Client: The target is a DUF2314 domain-containing protein from Chitinophagaceae.

Target sequence: MKKTLLFILILGLLFSCEDRSAATEYKWERDSNTRAIRTTDQAYLYSVSKAQAELATFTSIFSQRHDSLDFYIKASFTDENGTEHMWVDVYSILKDTAFGTLGNDAIKVKYLQFGDSVNIALNKIEDFTIYKNDSVIAGDFLNQALSK

Starting minibinder: MSEKDKNLPKKERLALAAGRFVNEKVGLSDREGPKLLKALAKAKGLKEAIEVAEEFVKKLQKKRGVENKEFLDGLREYLVKYIKENGFEDLEKE

The two are predicted to dock like this:
């Protein structure tokens, strides 16, 4: 009786896992732990301070951009469900505003989807990252603060 | 899927559909998603978009140390099914 119930439970779990394996890749959630960071967190405060202090570096490099460079900013988005911090791929900066593409679906802020165009005031940037190919060459301050 | 996507040009709808499929199935970081979308934006049709998605996923598997040959080998079928289920039926003919 107990072994029969165990086999049924194991078959159920294996059946569910096989369905995932057949149609689903292993998920990677590298950025999800910072989406809900509190604005009183010392790592958040460090990131905002550094990003704003070094904002001129970001905009200067952006003005000289070429195809091997990618430019990301992190900003807050808010709706009736709350606030979520997300990365945006910047394709244009006009005066005091960055225009970019949202890099993922929001979990909490329901009006935001992967690939949406958004605009962010430069004075609201909480972090930035500049990649050359796959290497970070500037920014990523929140990750620096959270690492050790 | 989204009301705001219905009136986009076919190529843009295809890139979003393929990108969202990959994101849903493998979980992209906020900074990985745009790299895929930029590559997909250059695709001229469904066949090329599938090739872009396959190469992207293959590189990602190597980076993450994950081997899921079944998913990679079936990616075309899964993506075509996703497109149909999410209201992008006209993209298959391209």
């Amino acid at each position: 009786m107990k072994k029969t119930l165990l086999f049924i439970l194991i078959l159920g779990l294996l059946f569910s896992c096989e369905d995932r394996s057949a149609a689903t890749e292993y998920k990677w959630e590298r950025d999800s732990n910072t989406r809900a960071i509190r604005t009183t967190d010392q790592a958040y405060l460090y990131s905002v301070s550094k990003a704003q202090a070094e904002l001129a570096t970001f905009t200067s490099i952006f003005s000289q951009r070429h195809d091997s460079l990618d430019f990301y900013i992190k900003a807050s988005f808010t709706d009736e469900n709350g606030t979520e911090h997300m990365w945006v791929d910047v394709y244009s900066i006009l005066k005091d505003t960055a225009f970019g593409t949202l890099g993922n679906d929001a979990i909490k802020v329901k009006y935001l989807q992967f690939g949406d165009s958004v605009n962010i005031a430069l004075n609201k940037i909480e972090d930035f990252t500049i990649y050359k190919n796959d290497s970070v060459i500037a920014g990523d301050f929140l990750n620096q603060a959270l690492s050790k | 899927m989204s009301e705001k996507d219905k009136n986009l040009p076919k190529k843009e709808r295809l890139a979003l559909a393929a990108g969202r499929f990959v994101n849903e199935k493998v979980g992209l970081s906020d900074r990985e998603g745009p790299k895929l979308l930029k590559a997909l934006a250059k695709a001229k049709g469904l066949k090329e978009a599938i090739e872009v998605a396959e190469e992207f996923v293959k590189k990602l598997q190597k980076k993450r140390g994950v081997e899921n040959k079944e998913f990679l080998d079936g990616l075309r079928e899964y993506l075509v099914k996703y497109i149909k289920e999410n209201g992008f039926e006209d993209l298959e003919k391209e």

Consultant: Every structure and every effect on binding discussed here is a computational prediction, not a measurement.

Client: What does Gly33Arg/Asn68His do to the binder? Gly33 grazes target Gly103 and Phe114, and Asn68 grazes target Ser21.

Consultant: The predicted effect is strongly negative, and the mutant cannot be placed reliably on the target. Position 33, in helix 2, probably lacks room for arginine, though His68 may contribute.

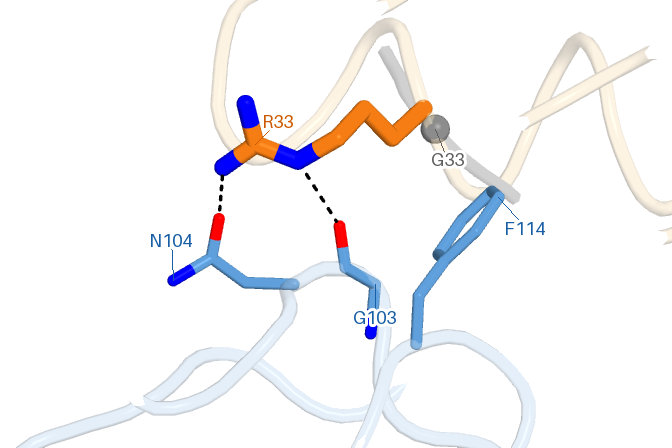
Gly33Arg, with the old residue gray, the new one orange, and target Gly103, Asn104 and Phe114 blue. These views use one predicted model apiece and draw its polar contacts as dashes; the text goes by what most predictions agree on, which may be fewer bonds.

Client: And Lys38Arg/Glu67Pro? Lys38, in helix 2, forms salt bridges with target Asp70 and Asp89; loop residue Glu67 has no lasting contact.

Consultant: This is expected to enhance affinity and becomes the baseline. Arg38 keeps both bridges. The binder shifts, and its Arg31 leaves target Trp87 while gaining Asp70 and Tyr131. Arginine's broader charged group or a stiffer loop could be responsible.

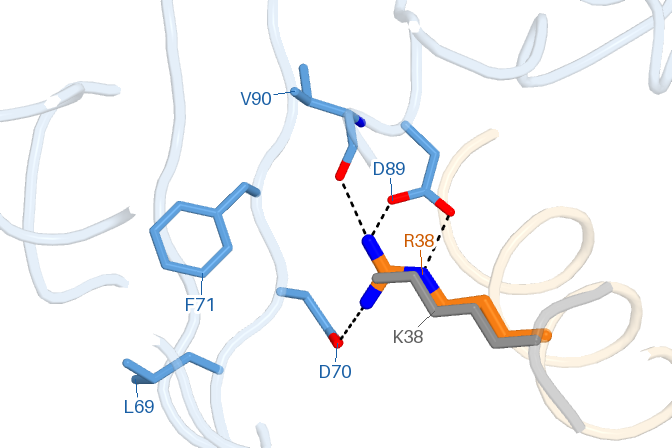
Lys38Arg beside target Asp70 and Asp89.

Client: What about Asp30Ser/Glu70Arg? Asp30, in helix 2, rests on target Trp87 and hydrogen-bonds to Asn104, but lies near the target's like-charged Asp31. Glu70 has no steady partner.

Consultant: The predicted effect is negative. Ser30 keeps only the Trp87 contact, so losing the hydrogen bond may outweigh any relief from repulsion.

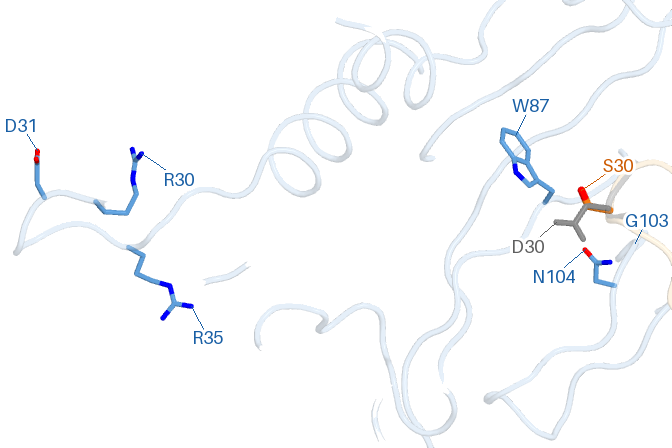
Asp30Ser among target Asp31, Arg35, Trp87 and Asn104.

Client: How does Ser29Arg fare? This loop serine brushes target Arg30, Gly103 and Asn104.

Consultant: It is expected to reduce affinity sharply. Arg29 only skims Asn104, the binder moves, and its Asp30 loses target Trp87 and Asn104. A long, positive side chain probably fits poorly here.

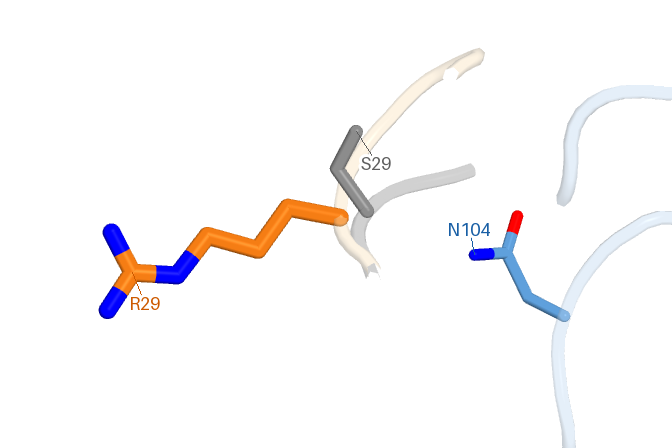
Ser29Arg near target Asn104, with the old binder laid onto the new pose.

Client: And Leu28Phe/Asp30Ser? Both the backbone of loop residue Leu28 and Asp30 hydrogen-bond to target Asn104.

Consultant: The predicted effect is strongly negative. Phe28 keeps the backbone bond and reaches target Phe114, but Ser30 again loses Asn104. The binder shifts, perhaps to accommodate the ring.

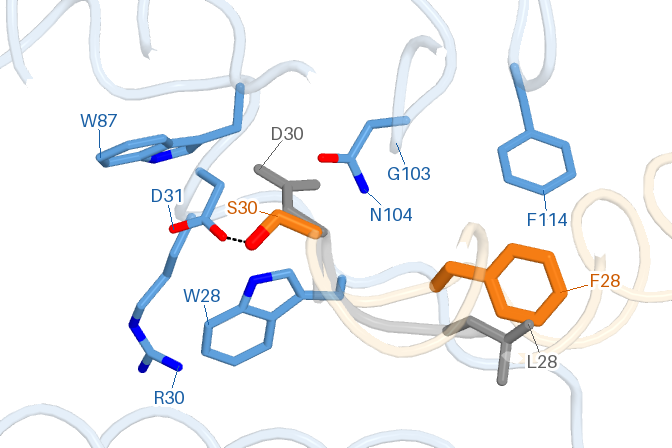
Leu28Phe/Asp30Ser with target Trp87, Asn104 and Phe114.

Client: What of Pro34Ser? Pro34, in helix 2, lies against target Tyr72, Asp89 and Gly103.

Consultant: The predicted effect is positive, and Ser34 joins the baseline. It keeps Tyr72 and Asp89, while binder Asp30 regains a hydrogen bond to the backbone of target Trp87. Removing proline may relax the helix, and a small hydroxyl plausibly suits these polar neighbours.

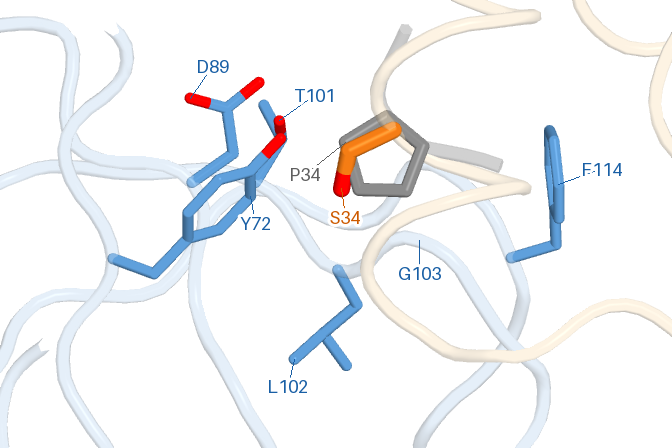
Pro34Ser facing target Tyr72, Asp89 and Gly103.

Client: And Lys11Glu/Val66Lys? Neither site, in helix 1 and a loop respectively, steadily touches the target.

Consultant: Predicted affinity is essentially unchanged, so the baseline stays. Neither new residue finds a partner, which probably explains the tolerance.

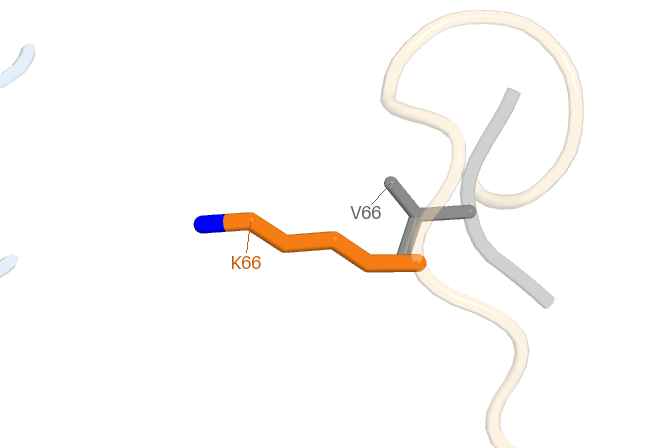
Val66Lys, with no target residue close enough to draw.

Client: What happens with Glu32Arg/Arg38Lys? Glu32, in helix 2, skims target Tyr26, and Arg38 pairs with target Asp70 and Asp89.

Consultant: The predicted effect is neutral, and the baseline keeps Glu32 and Arg38. Arg32 makes no lasting contact, while Lys38 holds both bridges in a shifted pose. Either positive residue seems to serve at 38, which cautions against crediting the earlier gain to arginine alone.

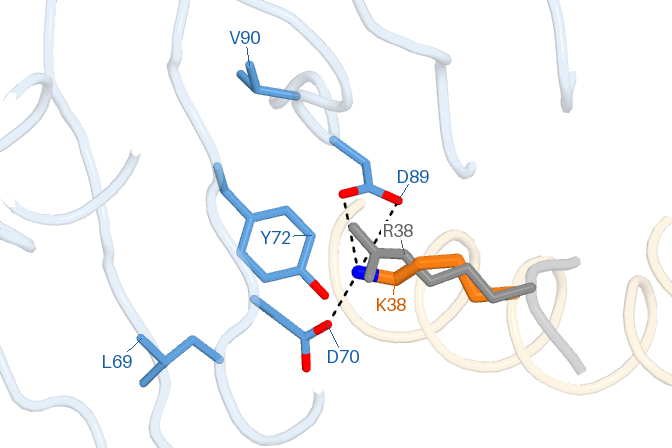
Arg38Lys beside target Asp70, Tyr72 and Asp89.

Client: How about Leu16Ile/Ser29Thr? Leu16, in helix 1, sits against target Gly115; Ser29 lightly touches target Arg30, Asp31, Gly103 and Asn104.

Consultant: The pair is expected to enhance affinity, and both replacements enter the baseline. Ile16 still meets Gly115, and Thr29 still only brushes the target. The contacts do not explain the gain or show which replacement supplies it.

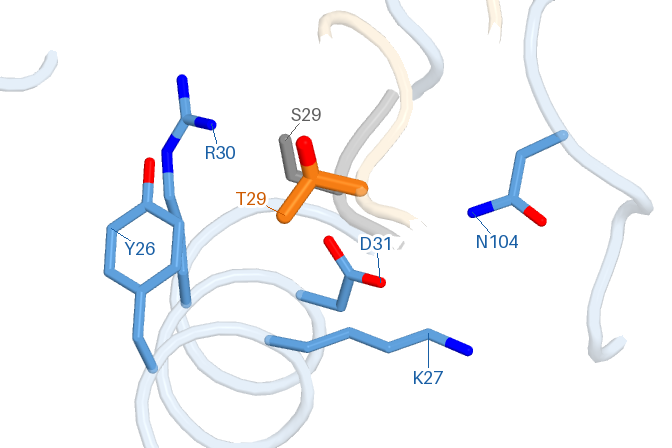
Ser29Thr near target Tyr26, Arg30 and Asn104.

Client: And Lys4Gln/Asp30Arg? Loop residue Lys4 bonds to target Asp116 and the Tyr111 backbone. Asp30 now engages target Arg35, Trp87 and Asn104.

Consultant: This mutant is expected to reduce affinity. Gln4 hardly reaches the target, and binder Arg30 leans on Trp87 and Asn104 without the hydrogen bonds. Both sites lose a salt bridge, so either could be responsible.

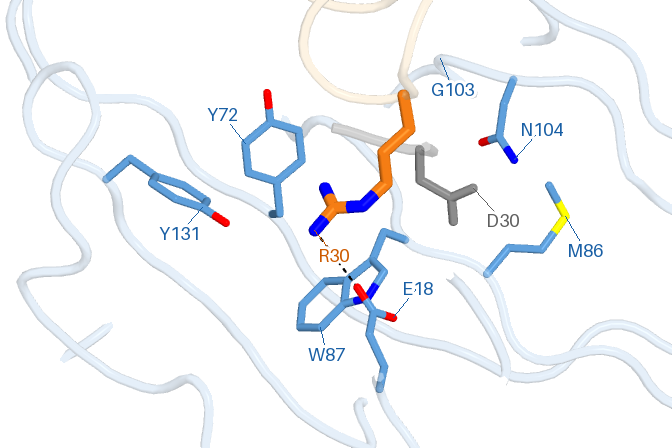
Asp30Arg among target Tyr72, Trp87 and Asn104.

Client: What does Arg64Lys do? Arg64, in helix 3, has no steady target contact in the baseline.

Consultant: No real change is predicted, and it is not adopted. Lys64 keeps the charge and likewise has no partner.

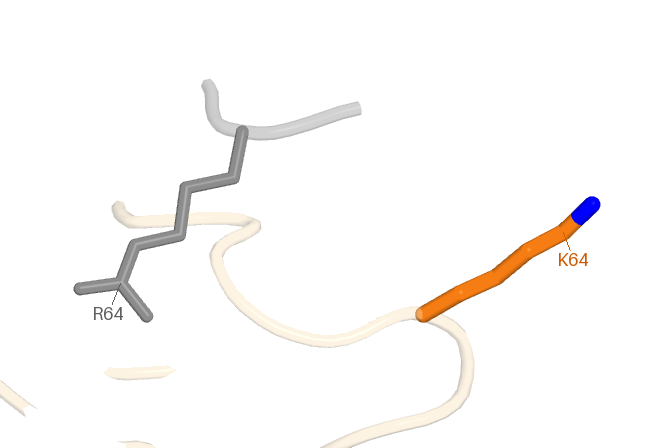
Arg64Lys, with the old binder laid onto the new pose and no target residue within drawing range.

Client: And Asp73Glu/Glu92Ala? These sit in a loop and helix 5, neither in lasting contact with the target.

Consultant: The predicted effect is negative. Neither new residue engages the target, although binder Val66 gains target Glu25. The contacts leave this result unexplained.

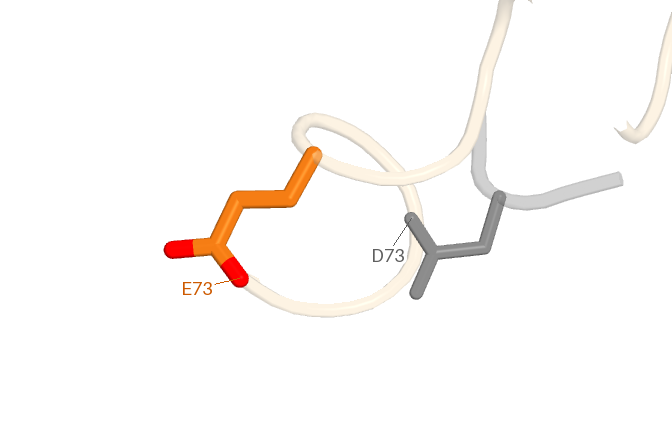
Asp73Glu, with the old binder laid onto the new pose and no target residue near enough to show.

Client: What about Arg20Phe/Lys63Arg? Arg20, in helix 1, lies along target Gln113 and Phe114, hydrogen-bonds to the Phe114 backbone and pairs with Asp116. Lys63 has no steady partner.

Consultant: A large drop in affinity is expected. Phe20 retains only packing against Phe114, Arg63 stays unengaged, and the binder shifts. The likely cause is that a phenyl ring cannot supply arginine's polar bonds.

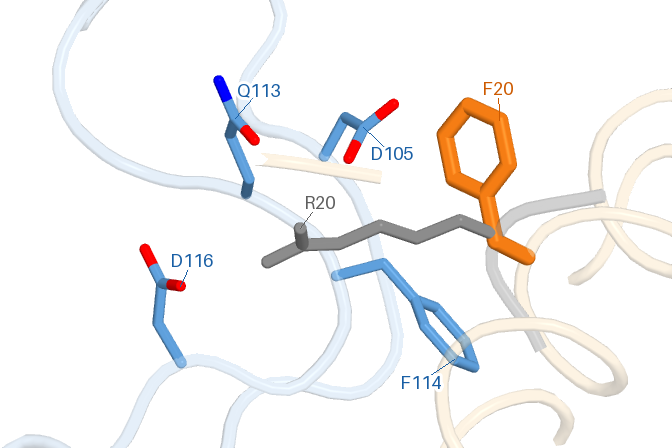
Arg20Phe with target Gln113, Phe114 and Asp116.

Client: And Ile16Val/Arg31Glu? Ile16 touches target Gly115. Arg31, in helix 2, rests against target Tyr72 and Tyr131 and bridges to Asp134.

Consultant: The predicted effect is strongly negative, with no dependable arrangement of the complex. Charge reversal beside Asp134 is the likelier cause, though the shorter Val16 may add to it.

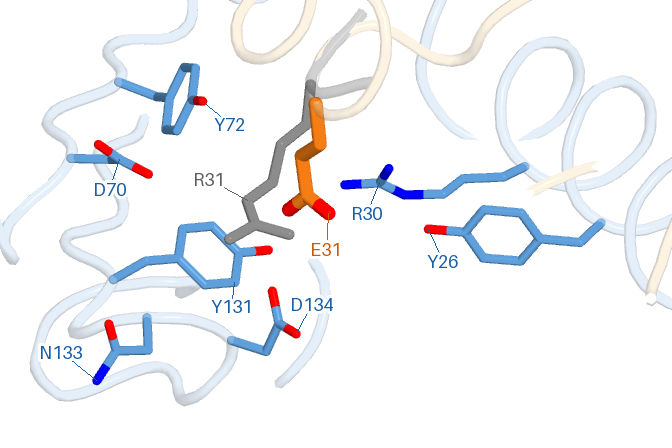
Arg31Glu, laid onto the earlier design's pose, near target Tyr72, Tyr131 and Asp134.

Client: How does Ser34Ala/Ala39Glu do? Ser34 meets target Tyr72 and Asp89; Ala39, also in helix 2, has no lasting contact.

Consultant: It is expected to reduce affinity. Ala34 keeps Asp89 but loses Tyr72 as the binder moves. The missing hydroxyl may matter, as may added negative charge on a helix facing aspartates.

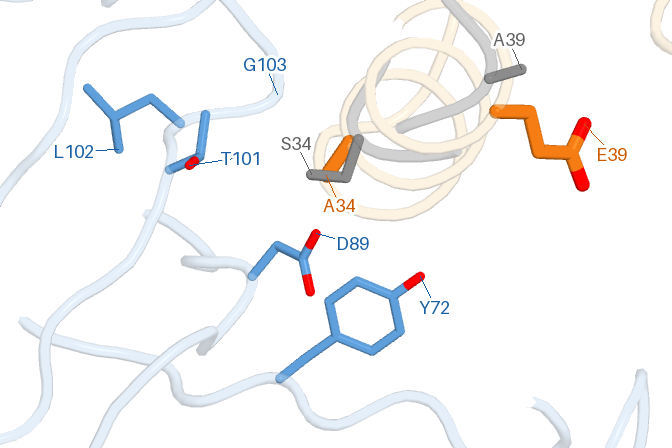
Ser34Ala/Ala39Glu with target Tyr72 and Asp89.

Client: And Asp30Trp/Val66Gln? Asp30 bonds to target Arg35, Trp87 and Asn104, while Val66 has no steady partner.

Consultant: Here the predicted effect is negative. Trp30 spreads over target Glu29, Tyr72, Trp87 and Asn104, Gln66 stays unengaged, and binder Asn23 loses its bond to Asn104. Extra packing apparently cannot replace aspartate's polar bonds.

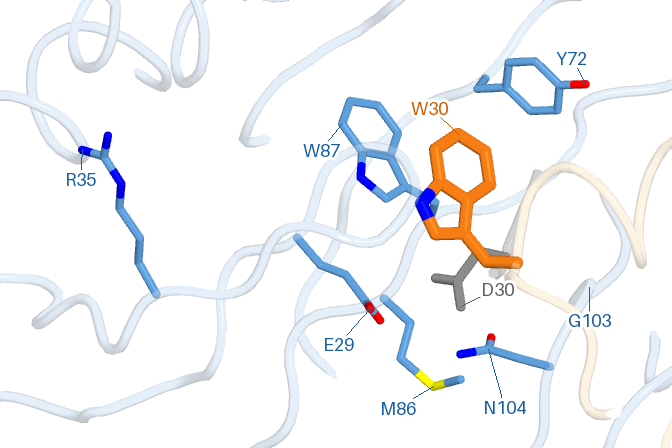
Asp30Trp among target Glu29, Tyr72, Trp87 and Asn104.

Client: What of Gly19Lys? Gly19, in helix 1, just reaches target Phe114.

Consultant: This is expected to reduce affinity greatly. Lys19 contacts Phe114 and hydrogen-bonds to the backbone of target Gly103, but the binder shifts and its Lys4 loses contacts with target Tyr111 and Asp116. Glycine probably allows a close approach that lysine prevents.

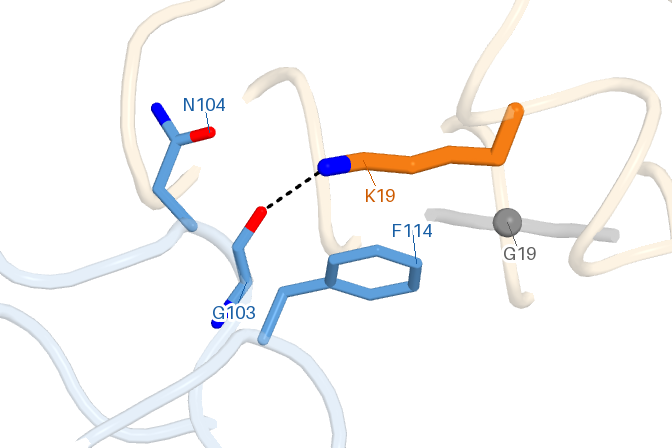
Gly19Lys beside target Gly103, Asn104 and Phe114.

Client: And Arg20Thr/Leu37Trp? Arg20 engages target Gln113, Phe114 and Asp116; Leu37, in helix 2, also touches Phe114.

Consultant: The predicted effect is negative. In a shifted pose, Trp37 covers target Thr101, Phe114 and Gly115, while Thr20 only grazes Asp105 and Phe114. Losing arginine's bonds probably hurts; tryptophan's own effect cannot be separated.

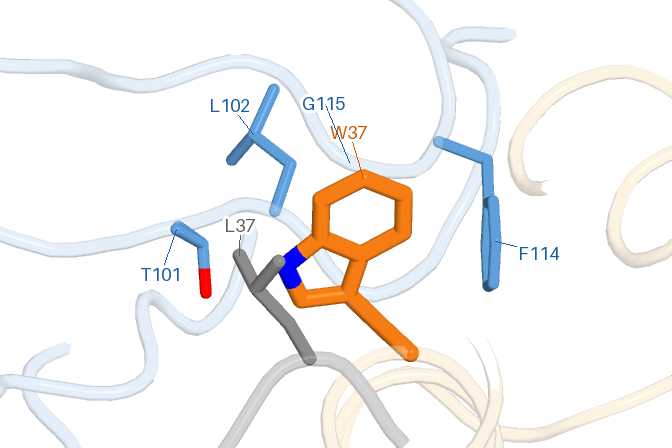
Leu37Trp against target Thr101, Phe114 and Gly115.

Client: Which design comes out best overall?

Consultant: The one carrying Leu16Ile/Ser29Thr/Pro34Ser/Lys38Arg/Glu67Pro. Its interface is confidently modelled, and its predicted binding is far better than the starting design's.

Final sequence: MSEKDKNLPKKERLAIAAGRFVNEKVGLTDREGSKLLRALAKAKGLKEAIEVAEEFVKKLQKKRGVPNKEFLDGLREYLVKYIKENGFEDLEKE

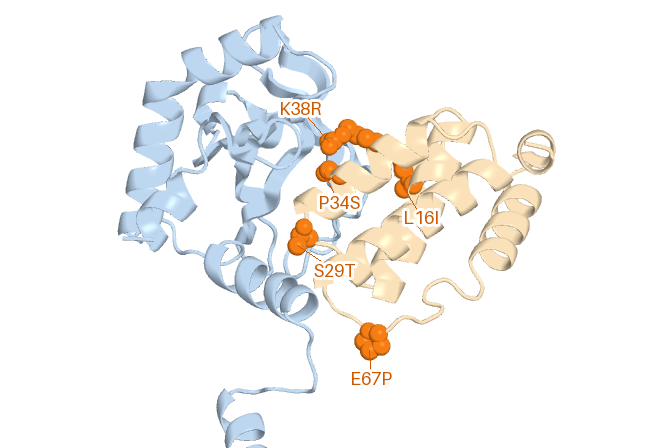
The final complex, with the target pale blue, the binder pale orange and side chains that differ from the start as orange spheres.

Client: So what does this target want from a binder?

Consultant: The predictions favor positive side chains facing its aspartates: binder Lys4 and Arg20 at target Asp116, Arg31 and Lys35 at target Asp134, and arginine or lysine at 38 for target Asp70 and Asp89. Binder Arg20 and Arg31 also lie against aromatic rings, so their length probably counts too.

At binder position 30 they favor aspartate, bonding to target Arg35, Trp87 and Asn104. Every mutant replacing it fares worse, though each carries a second replacement. Binder Asn23 and the Leu28 backbone also hold target Asn104, while aliphatic Ile16 and Leu37 cover target Gly115 and Phe114.

Where the binder approaches closely, the predictions favor small residues: glycine at 19 and probably 33, threonine or serine at 29, and serine at 34. They argue against long side chains at 19, 29 and 33, negative charge at 31, and trading polar bonds for aromatic bulk at 20 or 30.